# Side-chain changes in a nanobody against a TetR regulator

The target is a TetR-family transcriptional regulator from Jannaschia.

Target sequence: MTGLSKETLLPRLAAHLLDQGLAGASLRPMARAAGTSDRMLIYHFGTKEELIVETLGVVAADLSARLDTALPPGPANDMATLAGQVLMVIRAPAAAGHFRIWLEVLSDPERQALAGAILDGFHGWVAAHLPQGLPDPEGSAAALLTFVEGAVILEAAGRGAVTDRAIGALFGSKD

Starting nanobody, numbered sequentially along the chain: EVQLVESGGGLVQAGGSLRLSCVASGITLEGSLNAWYRQPPGNERDWVATIKGDNLRYADSVKGRFTVSRDNAKNTLYLQMNSLEPEDTATYYCWDKRKFIWGQGTLVTVSS

Computed backbone of the complex, before any changes:
Amino acid sequence: MTGLSKETLLPRLAAHLLDQGLAGASLRPMARAAGTSDRMLIYHFGTKEELIVETLGVVAADLSARLDTALPPGPANDMATLAGQVLMVIRAPAAAGHFRIWLEVLSDPERQALAGAILDGFHGWVAAHLPQGLPDPEGSAAALLTFVEGAVILEAAGRGAVTDRAIGALFGSKD
Amino acid sequence: EVQLVESGGGLVQAGGSLRLSCVASGITLEGSLNAWYRQPPGNERDWVATIKGDNLRYADSVKGRFTVSRDNAKNTLYLQMNSLEPEDTATYYCWDKRKFIWGQGTLVTVSS
């Protein structure tokens, strides 16, 4: 009679994936990490894939919360400021697991729909944080999203200085 | 249980209007960032509109025709769609940032 709720299980499952990556995304390791059984995970989530998708949703929500903490509320003053603020989150040690998992999701062709849904969500976030009065807000959002994905790859490769130079070229004022 | 449920889709003639609703349960929309997206048949999901407090943002393709709003007492997000065009035909989804969760979608078909 000591069944745990989905609400209690999900943070433990997310912590497990953040620690182990998608290599740890199987029923037994996840059940062990959450303090429950394979059967209880299937009862709550239906299938292993639904379990993984919901758990990765929690990982994405946690990253979203870290963005809220790191950035001022509301629109940024300019694109270079916004890009620099997001880059600071990408570089934070506390988010390293989130971006390692993100790279694993991107590398798996069976998870393309999940990767797309995560990026779509962050597009909505970008839209709310764009500076006011941009001549091409949708183009600026696309540029920022492209920059962010490149930055994640470059940080993973130990080439962060490339990213620092790119901010000026992509988002800096010419005048 | 946390979920978002869209409704209000249907068949409408070009030039017409529809109002979509997204009812949240298990989460509170007030204070969050919410957005509407759409997926045209055979295409990827496109961003439509975002609301965070008083900050409202719209894709260029819908500016002036669509209005996003939120009724915090009803825990419901709305999309008012006016002057509909056949290119607006899509499944419409709502999204919540706090839980990073999507609704299941509601189909809008705009006939010429």

Every structure and every gain or loss in binding described here is computed rather than measured.

## 1. Thr50His/Phe100Met

The binder's Thr50, in CDR2, hydrogen-bonds to the target's Gly124 backbone and touches Ala128. Its Phe100, in CDR3, rests on target Ala60, Ala61, Ile118, Gly121 and Phe122. Would dropping Thr50His/Phe100Met mean missing a better binder?

No, predicted binding falls steeply. His50 keeps only Ala128, Met100 reaches only target Ala60, Ala61 and Ser64, and the nanobody shifts. Either the lost hydrogen bond or the lost ring could be responsible.

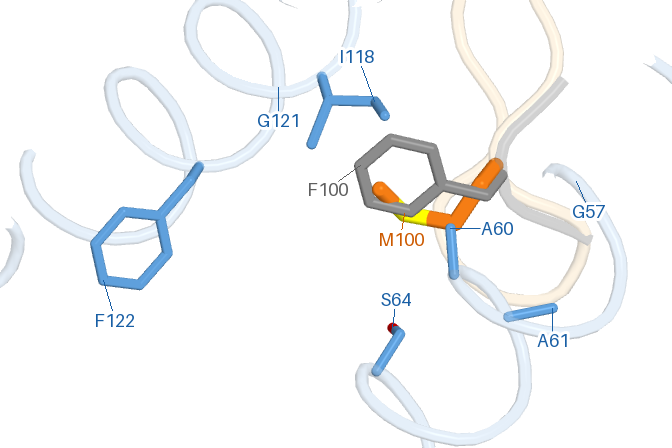
Phe100Met near target Ala60, Ile118 and Phe122, with the old side chain gray, the new one orange and target residues blue. Dashes in these pictures mark polar contacts in a single prediction; some don't hold up in repeat predictions, and the text doesn't count them.

## 2. Arg57Lys

In CDR2, Arg57 lies against target Ala127 and Leu130 and hydrogen-bonds to both backbones. Is Arg57Lys an upgrade?

No, it is a predicted downgrade. Lysine bonds to the target's Ala128 backbone instead, and binder Leu33 loses its packing. Positive charge alone seems insufficient, since arginine's branched tip can span backbone oxygens more readily than a single amine.

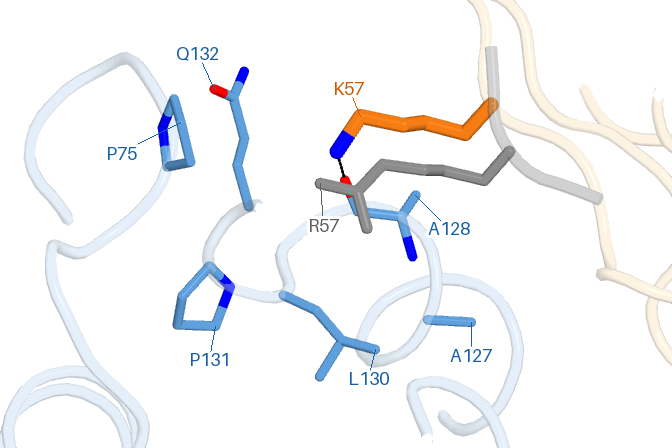
Arg57Lys beside target Ala127, Ala128 and Leu130.

## 3. Thr50Tyr/Lys97Leu

Binder Thr50 contacts target Gly124 and Ala128, while CDR3's Lys97 touches target Ser64 and Trp125 and forms a salt bridge with Asp68. Is binding worse or better with Thr50Tyr/Lys97Leu?

Worse, by prediction. The Gly124 hydrogen bond and Lys97's salt bridge disappear, although binder Lys52 picks up Asp68. Losing polar contacts may be the cost, but neither change is tested alone.

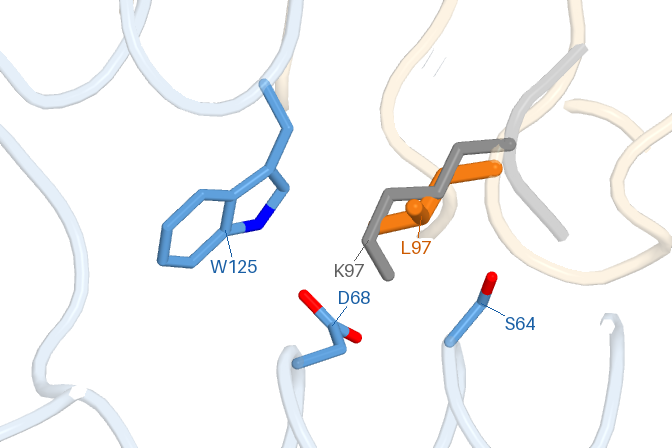
Lys97Leu with target Ser64, Asp68 and Trp125.

## 4. Arg98Ile

Arg98, in CDR3, only grazes target Ala61. Would skipping Arg98Ile overlook an improvement?

No, expected binding drops sharply, and the candidate cannot be placed reliably on the target. So faint an original contact does not explain the loss.

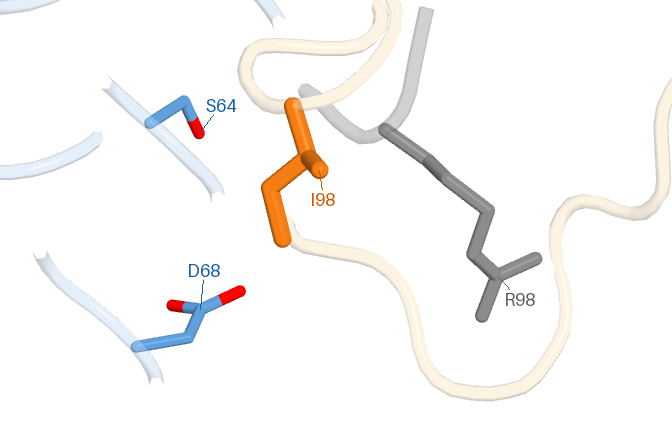
Arg98Ile overlaid on the parent's pose, near target Ser64 and Asp68.

## 5. Phe100Tyr

The binder's Phe100 covers the nonpolar target patch around Ala61, Ile118 and Phe122. Is Phe100Tyr a step up?

No, modelled binding steps down. Tyrosine keeps most of the packing and adds hydrogen bonds to the Ile118 and Phe122 backbones. These may not repay the cost of stripping water from its hydroxyl.

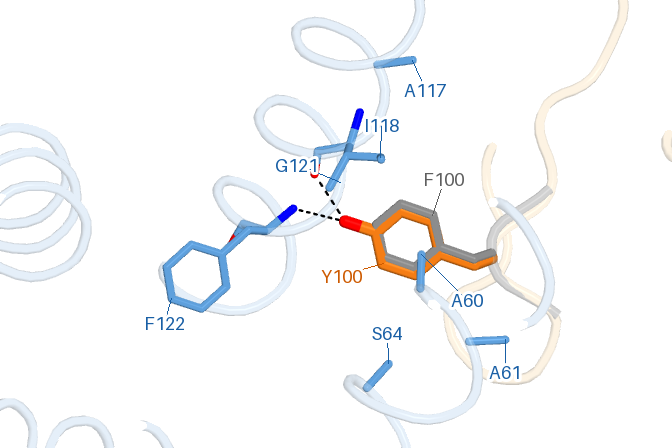
Phe100Tyr among target Ala61, Ile118, Gly121 and Phe122.

## 6. Arg57Asp/Tyr58Pro

Binder Arg57 holds the target backbone at Ala127 and Leu130, while its CDR2 neighbour Tyr58 brushes target Glu138. Does Arg57Asp/Tyr58Pro make binding worse or better?

Far worse in the prediction, with no dependable bound arrangement. Aspartate's carboxylate cannot donate arginine's hydrogen bonds, and proline may distort the binder's backbone. Their effects cannot be separated.

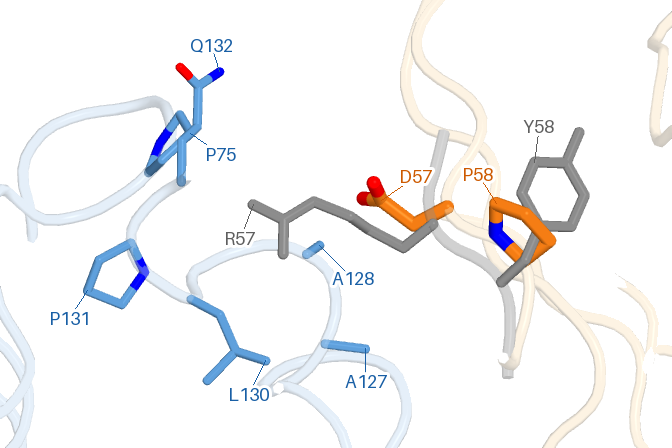
Arg57Asp/Tyr58Pro near target Ala127, Ala128 and Leu130.

## 7. Lys52Arg/Arg98Lys

CDR2's Lys52 scarcely reaches target Gly74 and His129, and binder Arg98 skims target Ala61. Would dropping Lys52Arg/Arg98Lys mean missing a better binder?

Yes, it is predicted to bind better and becomes the parent. Arg52 forms a salt bridge with target Asp68, touches Pro73 and hydrogen-bonds to its backbone, while Lys98 stays peripheral. The contacts suggest that arginine's reach helps, but the gain belongs to the pair.

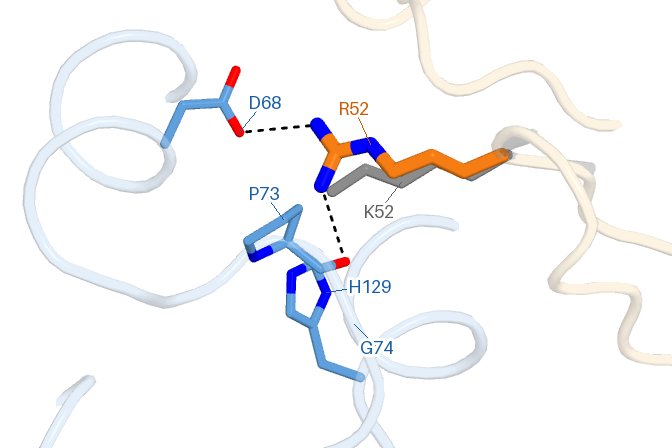
Lys52Arg with target Asp68, Pro73, Gly74 and His129.

## 8. Arg57Trp

The parent's Arg57 still hydrogen-bonds to target Ala127 and Leu130. Is Arg57Trp an upgrade?

No, it computes as a downgrade. Tryptophan leans on target Ala127 and Ala128 but makes neither bond, and binder Leu33 and Thr50 lose touch with Ala128. Bulk apparently cannot replace well-placed donors.

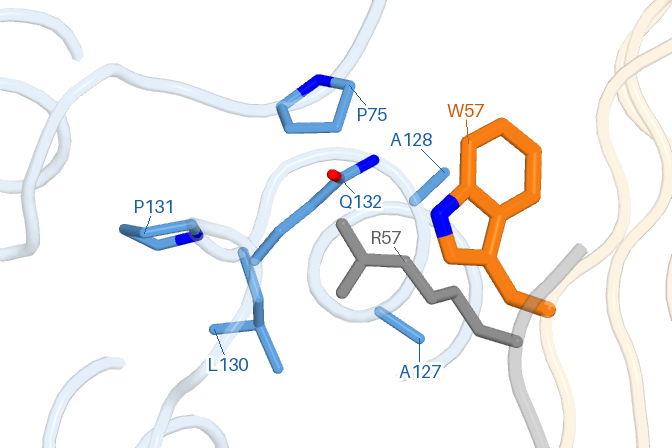
Arg57Trp beside target Ala127, Ala128 and Leu130.

## 9. Ala59Ile

Ala59, in CDR2, hardly meets target Glu138. Is binding weaker or stronger with Ala59Ile?

Stronger, as modelled, and this candidate becomes the parent. Isoleucine packs against Glu138, while binder Asp60 no longer sits near the like-charged target Asp136. Added packing and reduced repulsion plausibly outweigh the loss of binder Thr50's hydrogen bond.

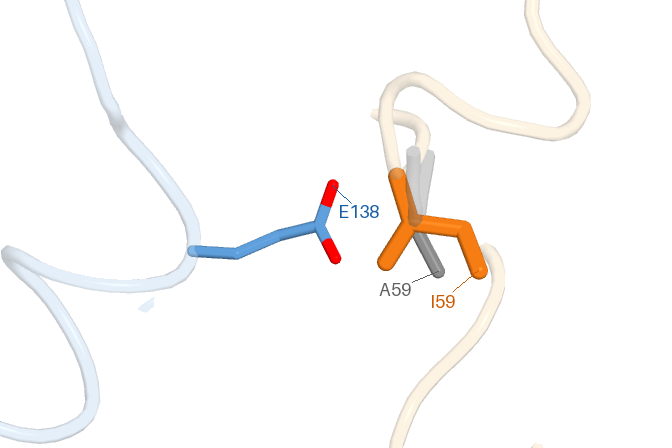
Ala59Ile next to target Glu138.

## 10. Phe100Asn

Binder Phe100 spans the target helices bearing Ala61 and Ile118. Would leaving out Phe100Asn forfeit a better binder?

No, predicted binding is much weaker, and no trustworthy placement emerges. A short polar amide is probably a poor cover for this nonpolar surface.

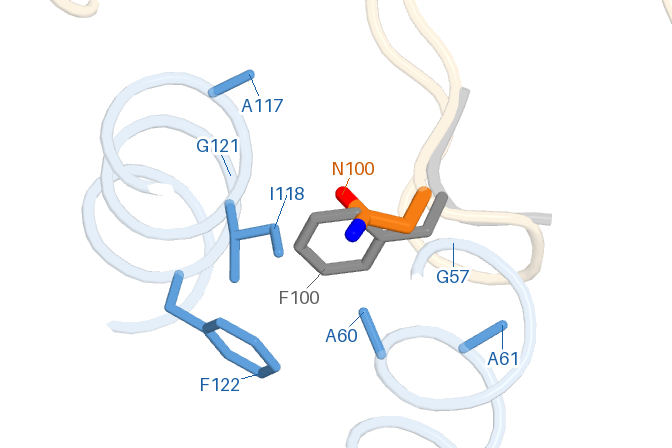
Phe100Asn overlaid on the parent's pose, near target Ala61, Ile118 and Phe122.

## 11. Phe100Gly

The same binder ring lies over target Gly121 and its neighbours. Is Phe100Gly an improvement?

No, it is a large predicted setback, with the binding position unresolved. Removing the side chain likely leaves the patch bare and may loosen CDR3.

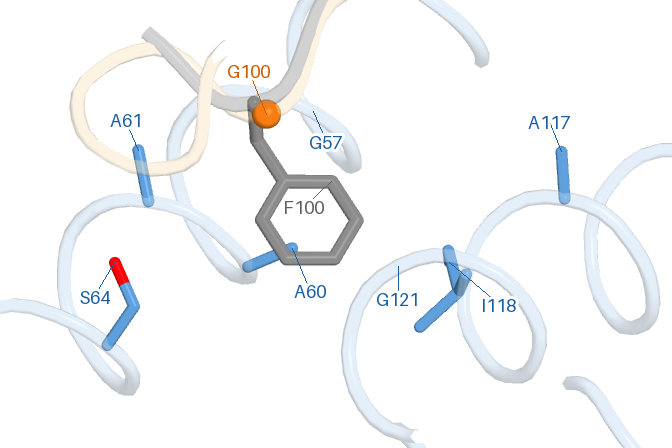
Phe100Gly overlaid on the parent's pose, near target Ala60, Ile118 and Gly121.

## 12. Lys99Ser

CDR3's Lys99 makes only glancing contact with target Gly57 and Ala61. Is binding worse or better with Lys99Ser?

Much worse, by prediction. Serine is equally peripheral, and the binder's framework Trp102 loses contact with target Gly121. These small differences leave the size of the drop unexplained.

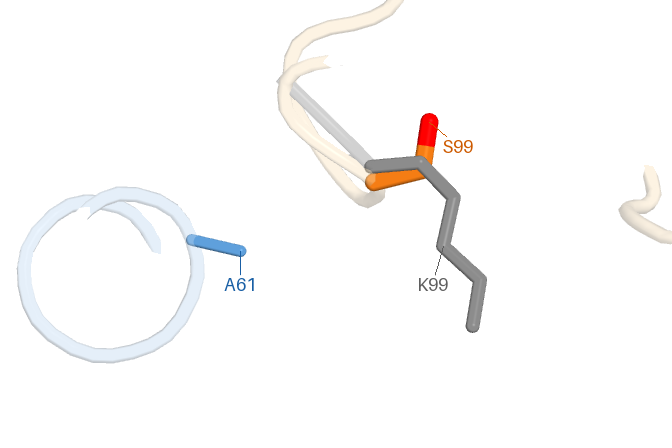
Lys99Ser near target Ala61.

## 13. Phe100Leu

Binder Phe100 reaches target Ala60 and Ala61 on one helix, and Ile118, Gly121 and Phe122 on another. Would discarding Phe100Leu sacrifice a gain?

No, computed binding declines. Leucine touches only the first helix, and binder Leu33 loses its packing, although framework Tyr37 and Trp47 gain some. Hydrophobicity without the ring's reach seems inadequate.

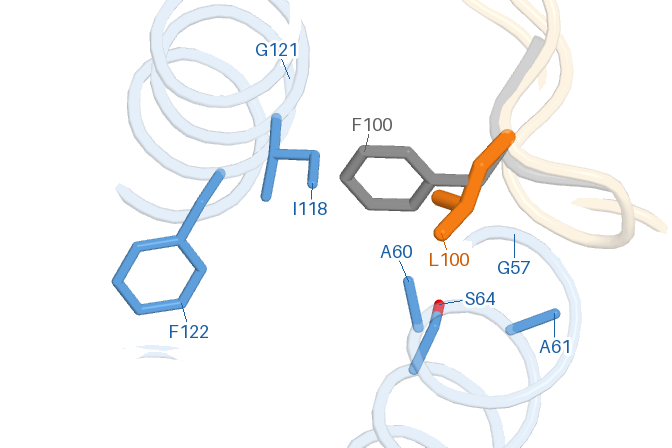
Phe100Leu among target Ala60, Ala61, Ser64 and Ile118.

## 14. Arg57Ser

Binder Arg57 stretches to the target backbone at Ala127 and Leu130. Is Arg57Ser an upgrade?

No, it is a severe predicted downgrade. Serine only brushes target Ala127 and Ala128 and is probably too short to make arginine's bonds. A new hydrogen bond from binder Arg52 to target His129 does not compensate.

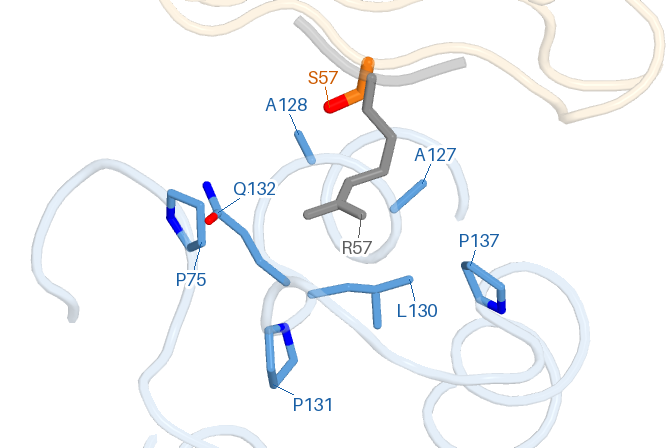
Arg57Ser beside target Ala127, Ala128 and Leu130.

## 15. Lys97Gln

Binder Lys97 hydrogen-bonds to target Ser64, touches Trp125 and pairs with Asp68's charge. Is binding worse or better with Lys97Gln?

Better in the prediction, making this the parent. Glutamine gives up Trp125, swaps the salt bridge for a hydrogen bond to Asp68, and adds a bond from its own backbone to Ser64. With binder Arg52 already pairing with Asp68, a neutral partner may fit better than another positive charge.

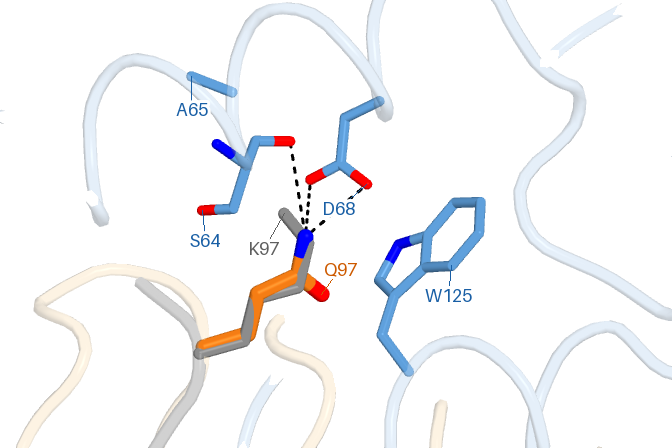
Lys97Gln with target Ser64, Asp68 and Trp125.

## 16. Ile59Tyr

Binder Ile59 rests against target Glu138. Would dropping Ile59Tyr mean missing a better binder?

No, expected binding is about the same, so the parent stays. Tyrosine also rests on Glu138, while binder Gln97 rearranges its contacts with target Ser64. Either large side chain seems to supply the packing.

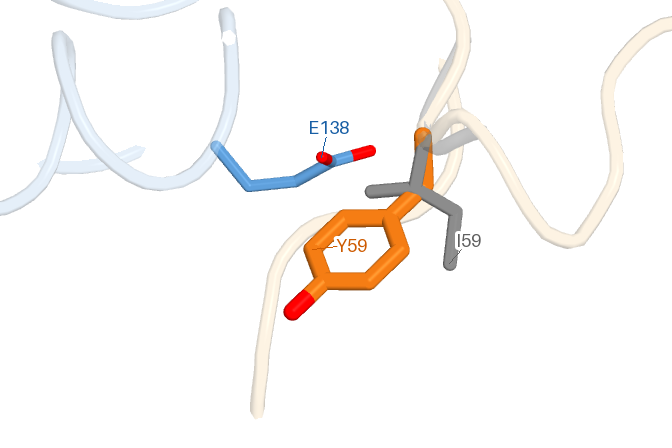
Ile59Tyr next to target Glu138.

## What this target favors

The best design carries Lys52Arg/Ala59Ile/Lys97Gln/Arg98Lys and is predicted to bind far better than the starting nanobody.

Final sequence: EVQLVESGGGLVQAGGSLRLSCVASGITLEGSLNAWYRQPPGNERDWVATIRGDNLRYIDSVKGRFTVSRDNAKNTLYLQMNSLEPEDTATYYCWDQKKFIWGQGTLVTVSS

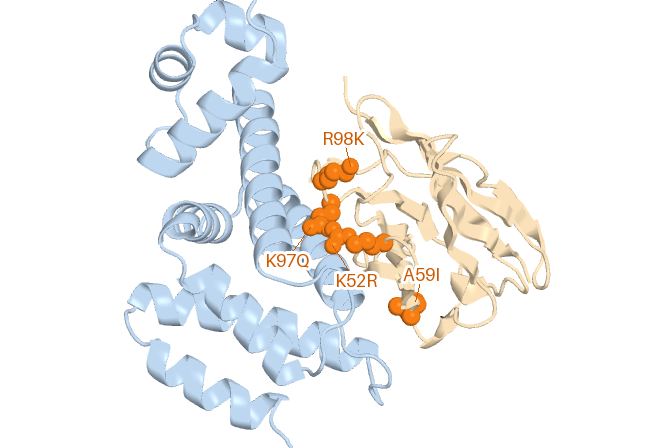
The final complex, with the target pale blue, the binder pale orange and the changed side chains as orange spheres.

The predictions favor two binder anchors: phenylalanine at 100, spanning a nonpolar patch across two target helices, and arginine at 57, bonding to the target backbone at Ala127 and Leu130. Around them, they favor Arg52 (tested only with Lys98) and neutral, polar Gln97 facing target Asp68, plus isoleucine or tyrosine at 59 against target Glu138.

The binder's Leu33, Tyr37, Arg45, Trp47, Trp95 and Trp102 line the target helix from Ala117 to Ala128, though no candidate tests alternatives to them.

The predictions argue against smaller, non-aromatic or more polar residues at binder position 100, and against replacing Arg57, even with lysine. Larger rings at 50 are suspect, but appear only in paired changes. They also favor keeping positive residues at 98 and 99, where the uncharged replacements tried are costly despite little direct contact with the target.